User: A glutamate juts from a helix of this target, within reach of both chains of an antibody Fv. The target is a VapC family toxin of a type II toxin-antitoxin system from Pseudomonadota.

Target: MEYLLDTNIVGYLLQGVASNKLKNKLMMVNPDSVFISQITHAEIVYGLEKGGNIPKHIDRVNSFLETLSILDWDDQCAHAYGKVRNELRLQGVTVQSMDLMIGAHALGHHLILVSNDHIFDHFKQFGLVLENWQI

Starting Fv: VH: EVQLVESGGGLVQPGGSLRLSCAASGFTSTFSNTNWVRQAPGKGLEWVGQIQSYGEYITTHYAESVKGRFTISRDDSKNSLYLQMNSLKTEDTAVYYCARLQQRNRGKKVYWGQGTTVTVSS VL: DIVMTQTPLSLSVTPGQPASISCKSSQSVLNEFGRTLLNWVLQKPGQSPQRLIYEVSFRTSGVPDRFSGSGSGTDFTLKISRVEAEDVGVYYCMQKREGSTFGQGTKLEIK

A model of the two together, with the target as the first chain:
Amino acid sequence: MEYLLDTNIVGYLLQGVASNKLKNKLMMVNPDSVFISQITHAEIVYGLEKGGNIPKHIDRVNSFLETLSILDWDDQCAHAYGKVRNELRLQGVTVQSMDLMIGAHALGHHLILVSNDHIFDHFKQFGLVLENWQI
Amino acid sequence: EVQLVESGGGLVQPGGSLRLSCAASGFTSTFSNTNWVRQAPGKGLEWVGQIQSYGEYITTHYAESVKGRFTISRDDSKNSLYLQMNSLKTEDTAVYYCARLQQRNRGKKVYWGQGTTVTVSS
Amino acid sequence: DIVMTQTPLSLSVTPGQPASISCKSSQSVLNEFGRTLLNWVLQKPGQSPQRLIYEVSFRTSGVPDRFSGSGSGTDFTLKISRVEAEDVGVYYCMQKREGSTFGQGTKLEIK
Repeated sequence: MEYLLDTNIVGYLLQGVASNKLKNKLMMVNPDSVFISQITHAEIVYGLEKGGNIPKHIDRVNSFLETLSILDWDDQCAHAYGKVRNELRLQGVTVQSMDLMIGAHALGHHLILVSNDHIFDHFKQFGLVLENWQI
Repeated sequence: EVQLVESGGGLVQPGGSLRLSCAASGFTSTFSNTNWVRQAPGKGLEWVGQIQSYGEYITTHYAESVKGRFTISRDDSKNSLYLQMNSLKTEDTAVYYCARLQQRNRGKKVYWGQGTTVTVSS
Repeated sequence: DIVMTQTPLSLSVTPGQPASISCKSSQSVLNEFGRTLLNWVLQKPGQSPQRLIYEVSFRTSGVPDRFSGSGSGTDFTLKISRVEAEDVGVYYCMQKREGSTFGQGTKLEIK
């Protein structure tokens, strides 16, 4: 079982508002099976820049990142993205580009997406497995 | 192939200075977290300090036994890290290792160099 | 500083027999993200150290399944179910919750 944490879940962890369920799941799963996308990593870097690159914040991010791995957004993601984007377009479903890229990452790499965002329900038709660890 | 190579060790008198180098090759990530760890003769491993690079931002942390005397820096053009050791004491005599975590994609692993020997003696 | 205490400091083991190493931390090594930052490091004779087990119980890639880690709170254990000649070396527990701190090391020898 391999997991991709979406940007919101990472936000809860970094902001100190992660639920006990989320923390317990992270304690129980194999750390080698927990990933974030480079897309989510880009959002983390933006958050640090927006906050002025305060050393305390950077230290906290580094401590978090040491406990997981960052997956590149690659050819498998690109193929999943094109298929999903076109099918959702034909269905009249609007999804923001960031969410399309994250959902495509989970699909392309066959990862369970960890998210509390209902926009990803639209991705289940393509085989996305979705779990909410925050509740 | 991923490799770390330490250099710059040698014999130095108490109160002296020495600069160690850690040359990295084959790493695929621009995010880096590198530690210096030392081992005195016949003794166990002791953490010395770390440098974390996150984009252009650098943070450093040191063990209390070396704080104020040792400084970790980097030269990205040479893909190298340095440990500047000042006010050396006989208890700083050790083999010095650098170790770096690679956590990009699958295959998260810590890589160690072969070590370089520092002897502080009158 | 978090102090890591290992017992025993030396083991002499007949090949094929089990070995067990205890590690105690002076305080919790659980971080705010739900991770227990306790690792085991092996240094074989004449070699650089290598990470064996991370986050209590997870083997580094390539480490045989005869190595297992367990524990909770401040008490941790490394077990080798069947010691082999290649397992000779010094085993360290270490924490990464606040800086890094190594235990004293446990020297494993073949009898």

How do they meet?

Advisor: All structures and binding outcomes here are computed, not measured. Numbering is sequential along each chain; binder residues are marked VH or VL, and unmarked residues are the target's. That glutamate, E66, hydrogen-bonds with VH N33 and forms a salt bridge with VL K96. Around it, CDR-H2 covers H41 and L65, CDR-H3 follows the backbone near I70, and VL spans M27, P31 and R60.

User: The first trial changes G to I at VH position 107 and F to M at VL position 58. The CDR-H3 glycine has no lasting target contact, while the CDR-L2 phenylalanine rests on N30 and P31. What is the net effect on binding?

Advisor: A large predicted gain, so this becomes the baseline. VL M58 touches D32 as well as N30 and P31, perhaps because a flexible chain follows this loop better than a ring. VH I107 still makes no lasting contact. This trial alone cannot divide the credit.

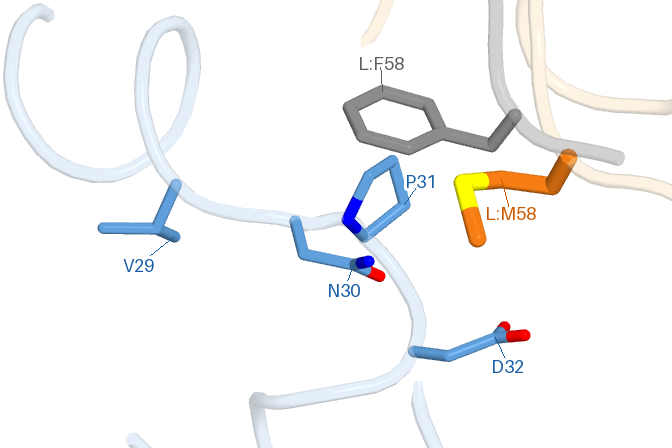
F (gray) to M (orange) at VL position 58, beside target N30, P31 and D32 (blue). Throughout, dashed lines are the polar contacts of just the one model drawn; a bond that most other predictions lack is treated as absent in the text.

User: Does the Fv bind better with M back to F at VL position 58, replacing the side chain that spans N30, P31 and D32?

Advisor: No, it is predicted to bind worse. The ring keeps N30 and P31 but misses D32. Since VH I107 is still present, the methionine appears to contribute in its own right, and it stays.

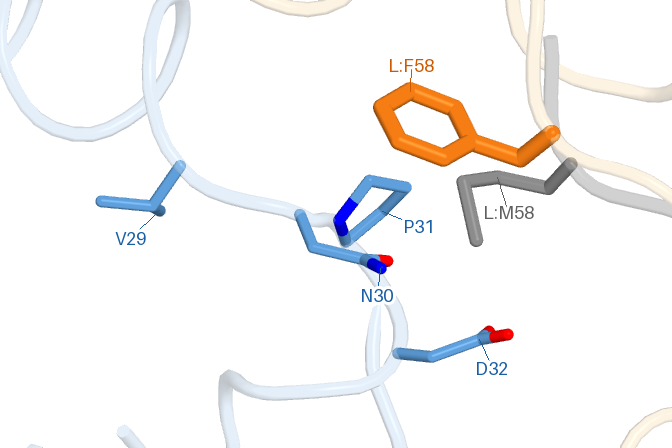
M to F at VL position 58, with target N30, P31 and D32.

User: VH R106, in CDR-H3, forms a salt bridge with E2 and leans on F35. True or false: R to I at position 106 binds less tightly than the baseline.

Advisor: True, predicted binding is weaker. Isoleucine only grazes F35, S69 and L71. It probably lacks both the charge to pair with E2 and the length to lie along F35.

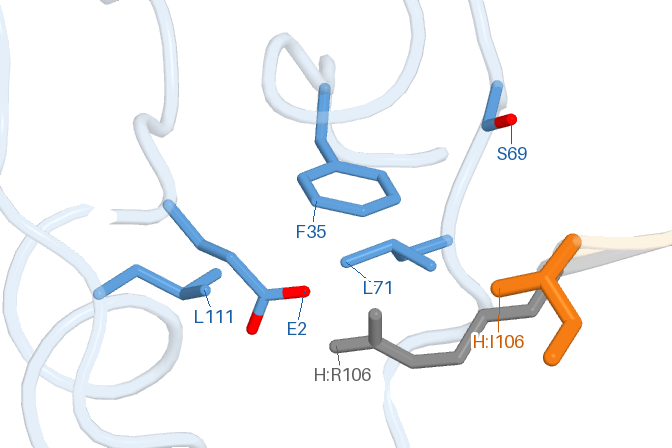
R to I at VH position 106, with target E2, F35, S69 and L71.

User: What is the net effect of M to Y at VL position 58, where methionine meets N30, P31 and D32?

Advisor: A net loss in predicted binding. Tyrosine, like phenylalanine, reaches only N30 and P31, and hydrogen bonds to the backbone of M27, P31 and T67 disappear elsewhere. Both rings seem to fit this loop less well than methionine.

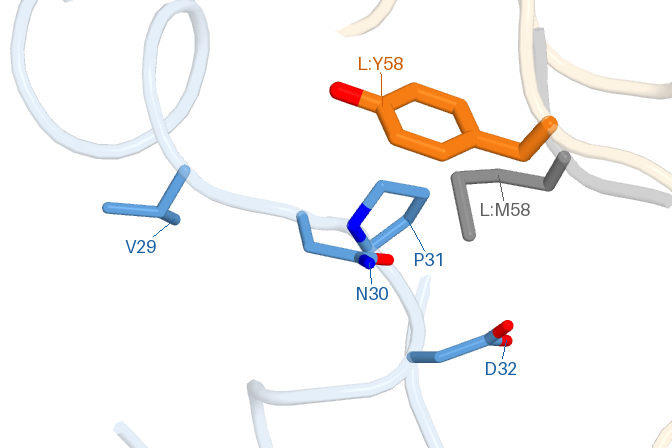
M to Y at VL position 58, with target N30, P31 and D32.

User: In CDR-L1, VL E32 makes a salt bridge with R60. Is binding better with E to H at position 32?

Advisor: No, the prediction is far worse. The Fv settles in a different orientation, with histidine just brushing M28. A mostly neutral ring cannot replace the negative charge, which suggests that the pairing with R60 helps position the binder.

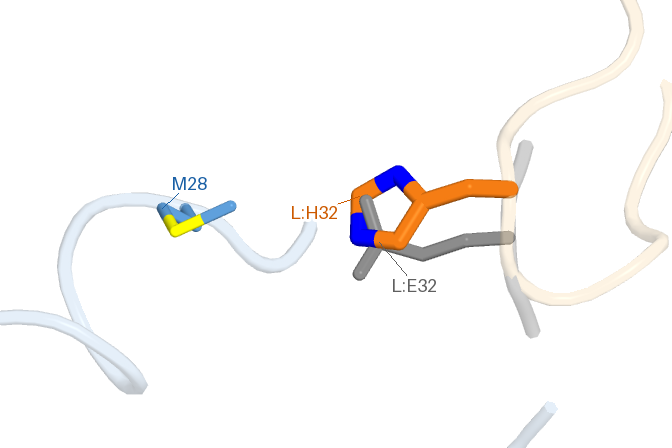
E to H at VL position 32, near target M28, with the old binder overlaid on the new placement.

User: VH T59, in CDR-H2, touches P55 and hydrogen-bonds with D59. True or false: T to V at position 59 weakens binding.

Advisor: False; predicted binding is roughly equal, and the baseline keeps threonine. Valine sits against P55 and I58, while VH Q52 picks up a hydrogen bond to D59, possibly making up for the missing hydroxyl.

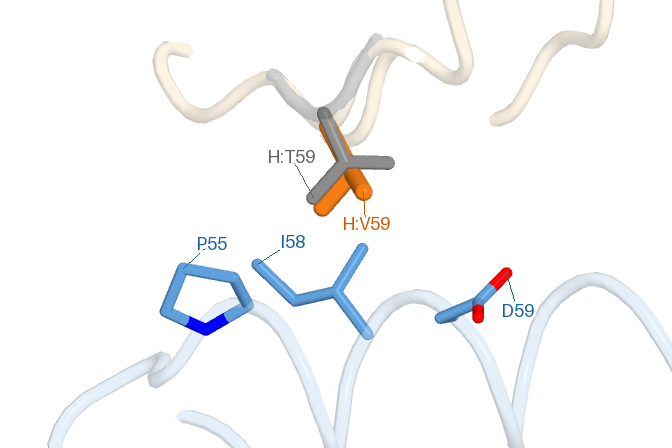
T to V at VH position 59, with target P55, I58 and D59.

User: VH N33, in CDR-H1, hydrogen-bonds with E66. What is the net effect of N to H at position 33?

Advisor: No net effect is predicted, so asparagine stays. Histidine lies against N62 and E66, and that broader contact may offset the lost hydrogen bond.

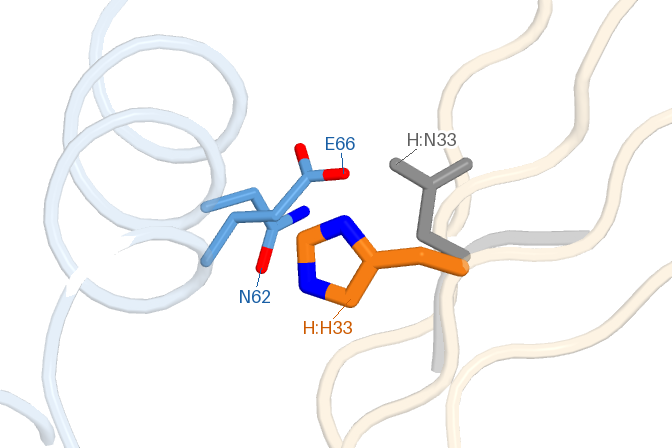
N to H at VH position 33, with target N62 and E66.

User: VL R35, in CDR-L1, bonds to the backbone of P31 and lies along P31 and T67. Does R to V at position 35 improve binding?

Advisor: No, modelled binding is far worse. The Fv docks differently, with valine against M1. A short nonpolar side chain can neither span P31 and T67 nor donate a hydrogen bond, so an anchor is probably lost.

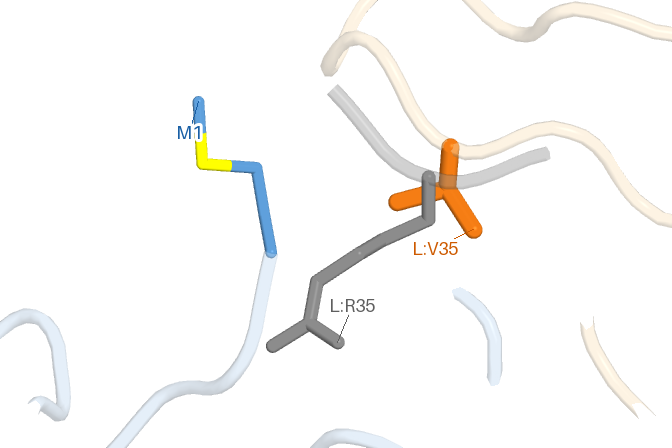
R to V at VL position 35, near target M1, with the old binder overlaid on the new placement.

User: VH Q52, in CDR-H2, rests against N62. True or false: Q to H at position 52 binds less tightly.

Advisor: True, according to the prediction. The binder sits elsewhere, with histidine touching P31 and T67 and bonding to the T67 backbone. The ring may fit poorly beside N62, though these contacts do not explain the move.

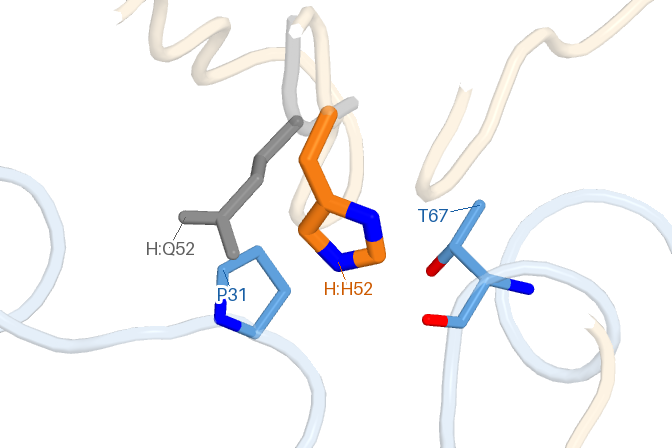
Q to H at VH position 52, near target P31 and T67, with the old binder overlaid on the new placement.

User: Take K to E at VH position 108 with R to L at VL position 35. The CDR-H3 lysine bonds to the T67 backbone, and the arginine holds P31 and T67. What is the net effect?

Advisor: A large predicted loss. In a rearranged complex, VH E108 lies near the likewise negative D32, and VL L35 meets M1. Charge repulsion and the missing arginine could both contribute, but their shares cannot be separated.

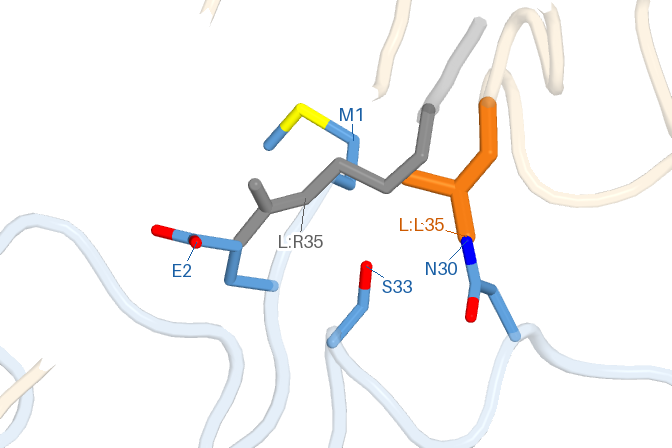
R to L at VL position 35, near target M1, E2, N30 and S33, with the old binder overlaid on the new placement.

User: VH Q103, in CDR-H3, bonds to the backbone of L65 and L68, and framework residue VL Y54 bonds to D32. Is binding better with Q to D at VH position 103 plus Y to F at VL position 54?

Advisor: No, it is computed to be far worse. The Fv shifts, VH D103 touches S69, and VL F54 has no stable partner. Both changes remove hydrogen-bond donors facing target oxygens, so either or both may be responsible.

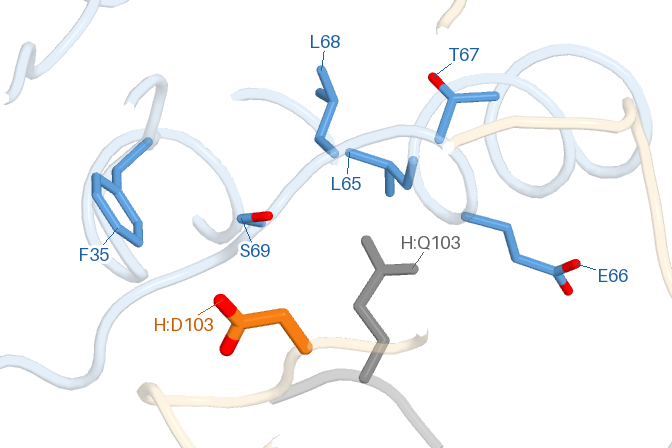
Q to D at VH position 103, with target L65, E66, L68 and S69.

User: VH Y54, in CDR-H2, hydrogen-bonds with H41 and nestles among V45, L48, V61 and L65. True or false: Y to L at position 54 binds less tightly.

Advisor: False; it is predicted to bind more tightly and becomes the baseline. Leucine touches just H41 and L65, but VH T30 now bonds to Q38 and meets H41 and I70. The smaller side chain may let CDR-H1 settle closer, outweighing contacts lost at N53 and P55.

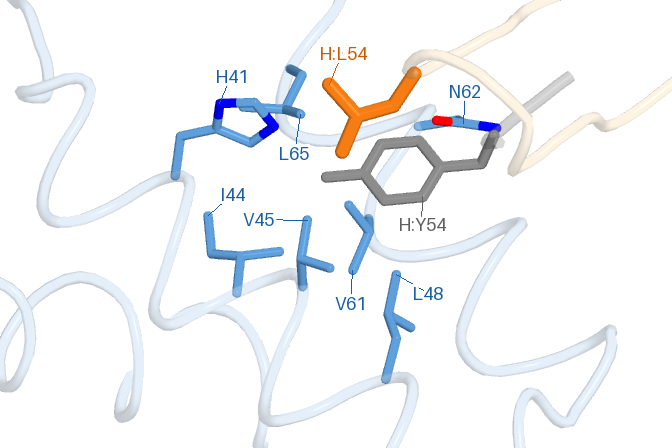
Y to L at VH position 54, with target H41, V45, L48, V61 and L65.

User: In the CDR1 loops, VH F31 covers N62, L65 and E66, and VL L30 touches M27. What is the net effect of F to I at VH position 31 with L to F at VL position 30?

Advisor: A net loss in modelled binding. VL F30 still meets M27, whereas VH I31 only skims I70. Lost coverage of the helix is a plausible cause, although neither change is isolated.

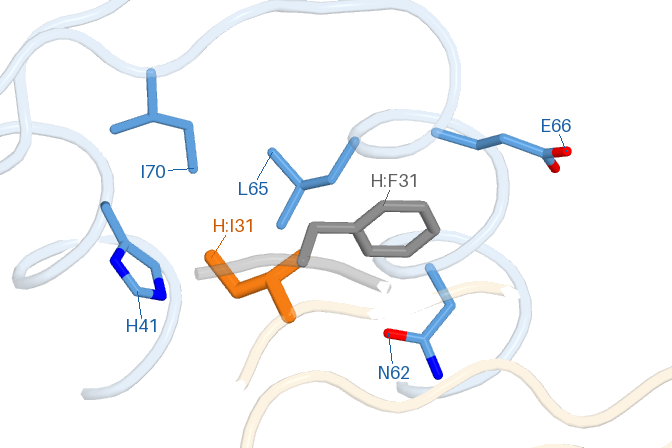
F to I at VH position 31, with target N62, L65, E66 and I70.

User: On this baseline, VL M58 still spans N30, P31 and D32. Does M to F at position 58 bind better here?

Advisor: No, the prediction is again worse. The ring misses D32, and VH K108 loses its salt bridge to that aspartate. The preference for methionine seems to hold with either residue tried at VH position 54.

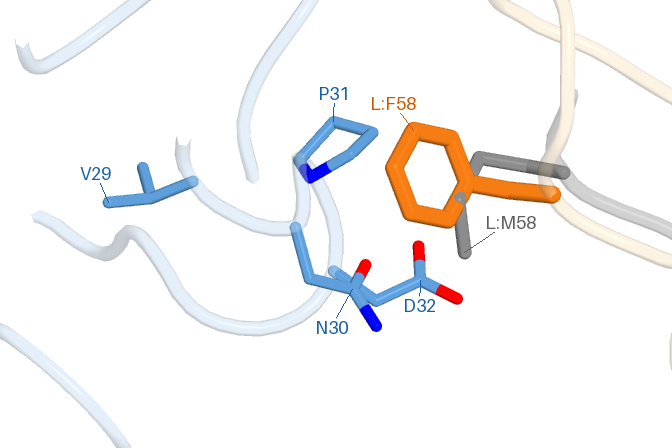
M to F at VL position 58, beside target V29, N30, P31 and D32.

User: VL G34, in CDR-L1, makes only glancing contact with K23, L26 and M27. True or false: G to M at position 34 weakens binding.

Advisor: False; predicted binding is tighter, and this becomes the baseline. Methionine settles against those same residues, probably filling vacant space beside L26, M27 and the nonpolar stem of K23.

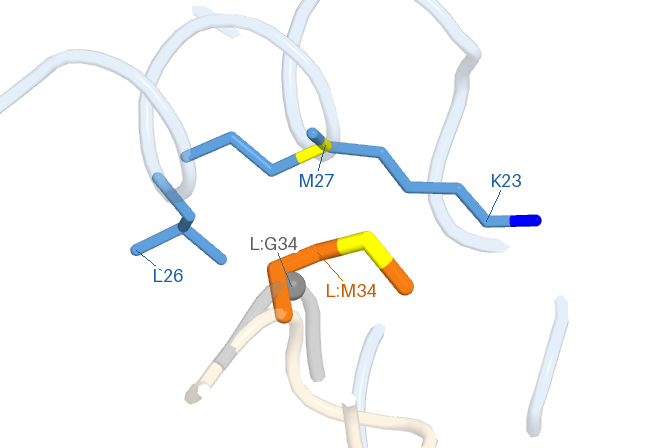
G to M at VL position 34, with target K23, L26 and M27.

User: VH L54 touches H41 and L65, while VL R35 bonds to the backbone of P31 and T67. Is binding better with L to I at VH position 54 and R to Y at VL position 35?

Advisor: No, it is predicted to be far worse. VL Y35 finds no lasting contact, and VH I54 ends up on another patch, at L26, P31 and V34. Losing the arginine would fit the earlier results, but isoleucine may contribute too.

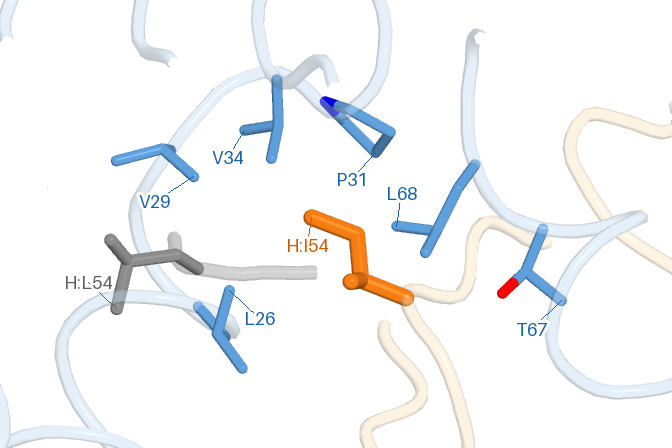
L to I at VH position 54, near target L26, P31 and V34, with the old binder overlaid on the new placement.

User: VH F31 lies over N62, L65 and E66. Does the Fv bind better with F to W at position 31?

Advisor: No, predicted binding is about the same, so phenylalanine stays. Tryptophan covers L65 and E66 and hydrogen-bonds with N62, but contacts lost elsewhere with L14 and T67 may cancel any benefit.

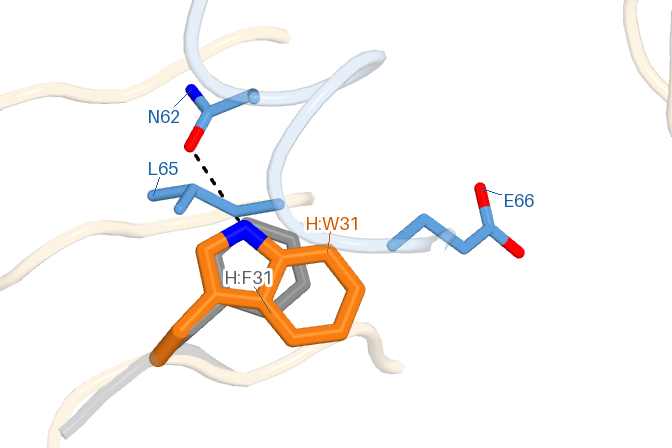
F to W at VH position 31, with target N62, L65 and E66.

User: Which design ranks best overall?

Advisor: The one combining VH L54, VH I107, VL M34 and VL M58, which is predicted to bind far better than the start, with a confidently modelled interface.

Its sequence: VH: EVQLVESGGGLVQPGGSLRLSCAASGFTSTFSNTNWVRQAPGKGLEWVGQIQSLGEYITTHYAESVKGRFTISRDDSKNSLYLQMNSLKTEDTAVYYCARLQQRNRIKKVYWGQGTTVTVSS VL: DIVMTQTPLSLSVTPGQPASISCKSSQSVLNEFMRTLLNWVLQKPGQSPQRLIYEVSMRTSGVPDRFSGSGSGTDFTLKISRVEAEDVGVYYCMQKREGSTFGQGTKLEIK

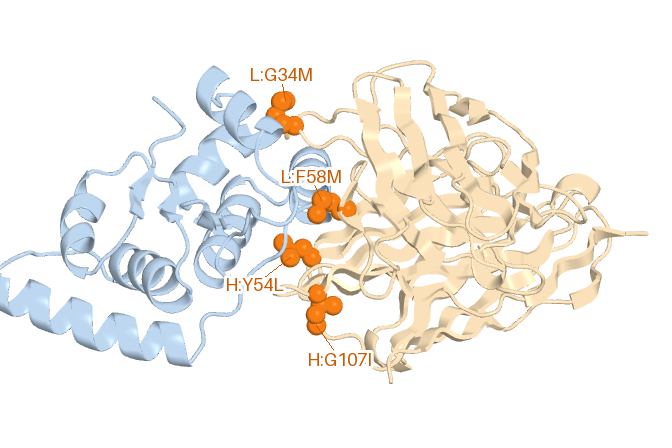
The final complex, with the target pale blue, the binder pale orange and side chains that differ from the start as orange spheres.

User: What does this target want from a binder?

Advisor: The predictions favor flexible nonpolar side chains at VL position 34 against K23, L26 and M27, and at VL position 58 along N30 to D32, with methionine preferred at both. At VH position 54, they favor leucine over tyrosine beside H41 and L65. VH position 31 accepts phenylalanine or tryptophan over the helix, while the role of VH I107 remains unexplained.

They also favor keeping charged anchors: VL E32 for R60, VH R106 for E2, and VL R35 for the backbone of P31 and T67. The donors VH Q103, VH K108 and VL Y54 look useful, though that evidence comes from paired changes. E66 keeps polar partners in VH N33, VH Q52 and VL K96, with histidine tolerated at VH position 33.

The changes to avoid, by these predictions, are aromatic rings at VL position 58, histidine at VH position 52, loss of those charged anchors, and probably a negative charge next to D32.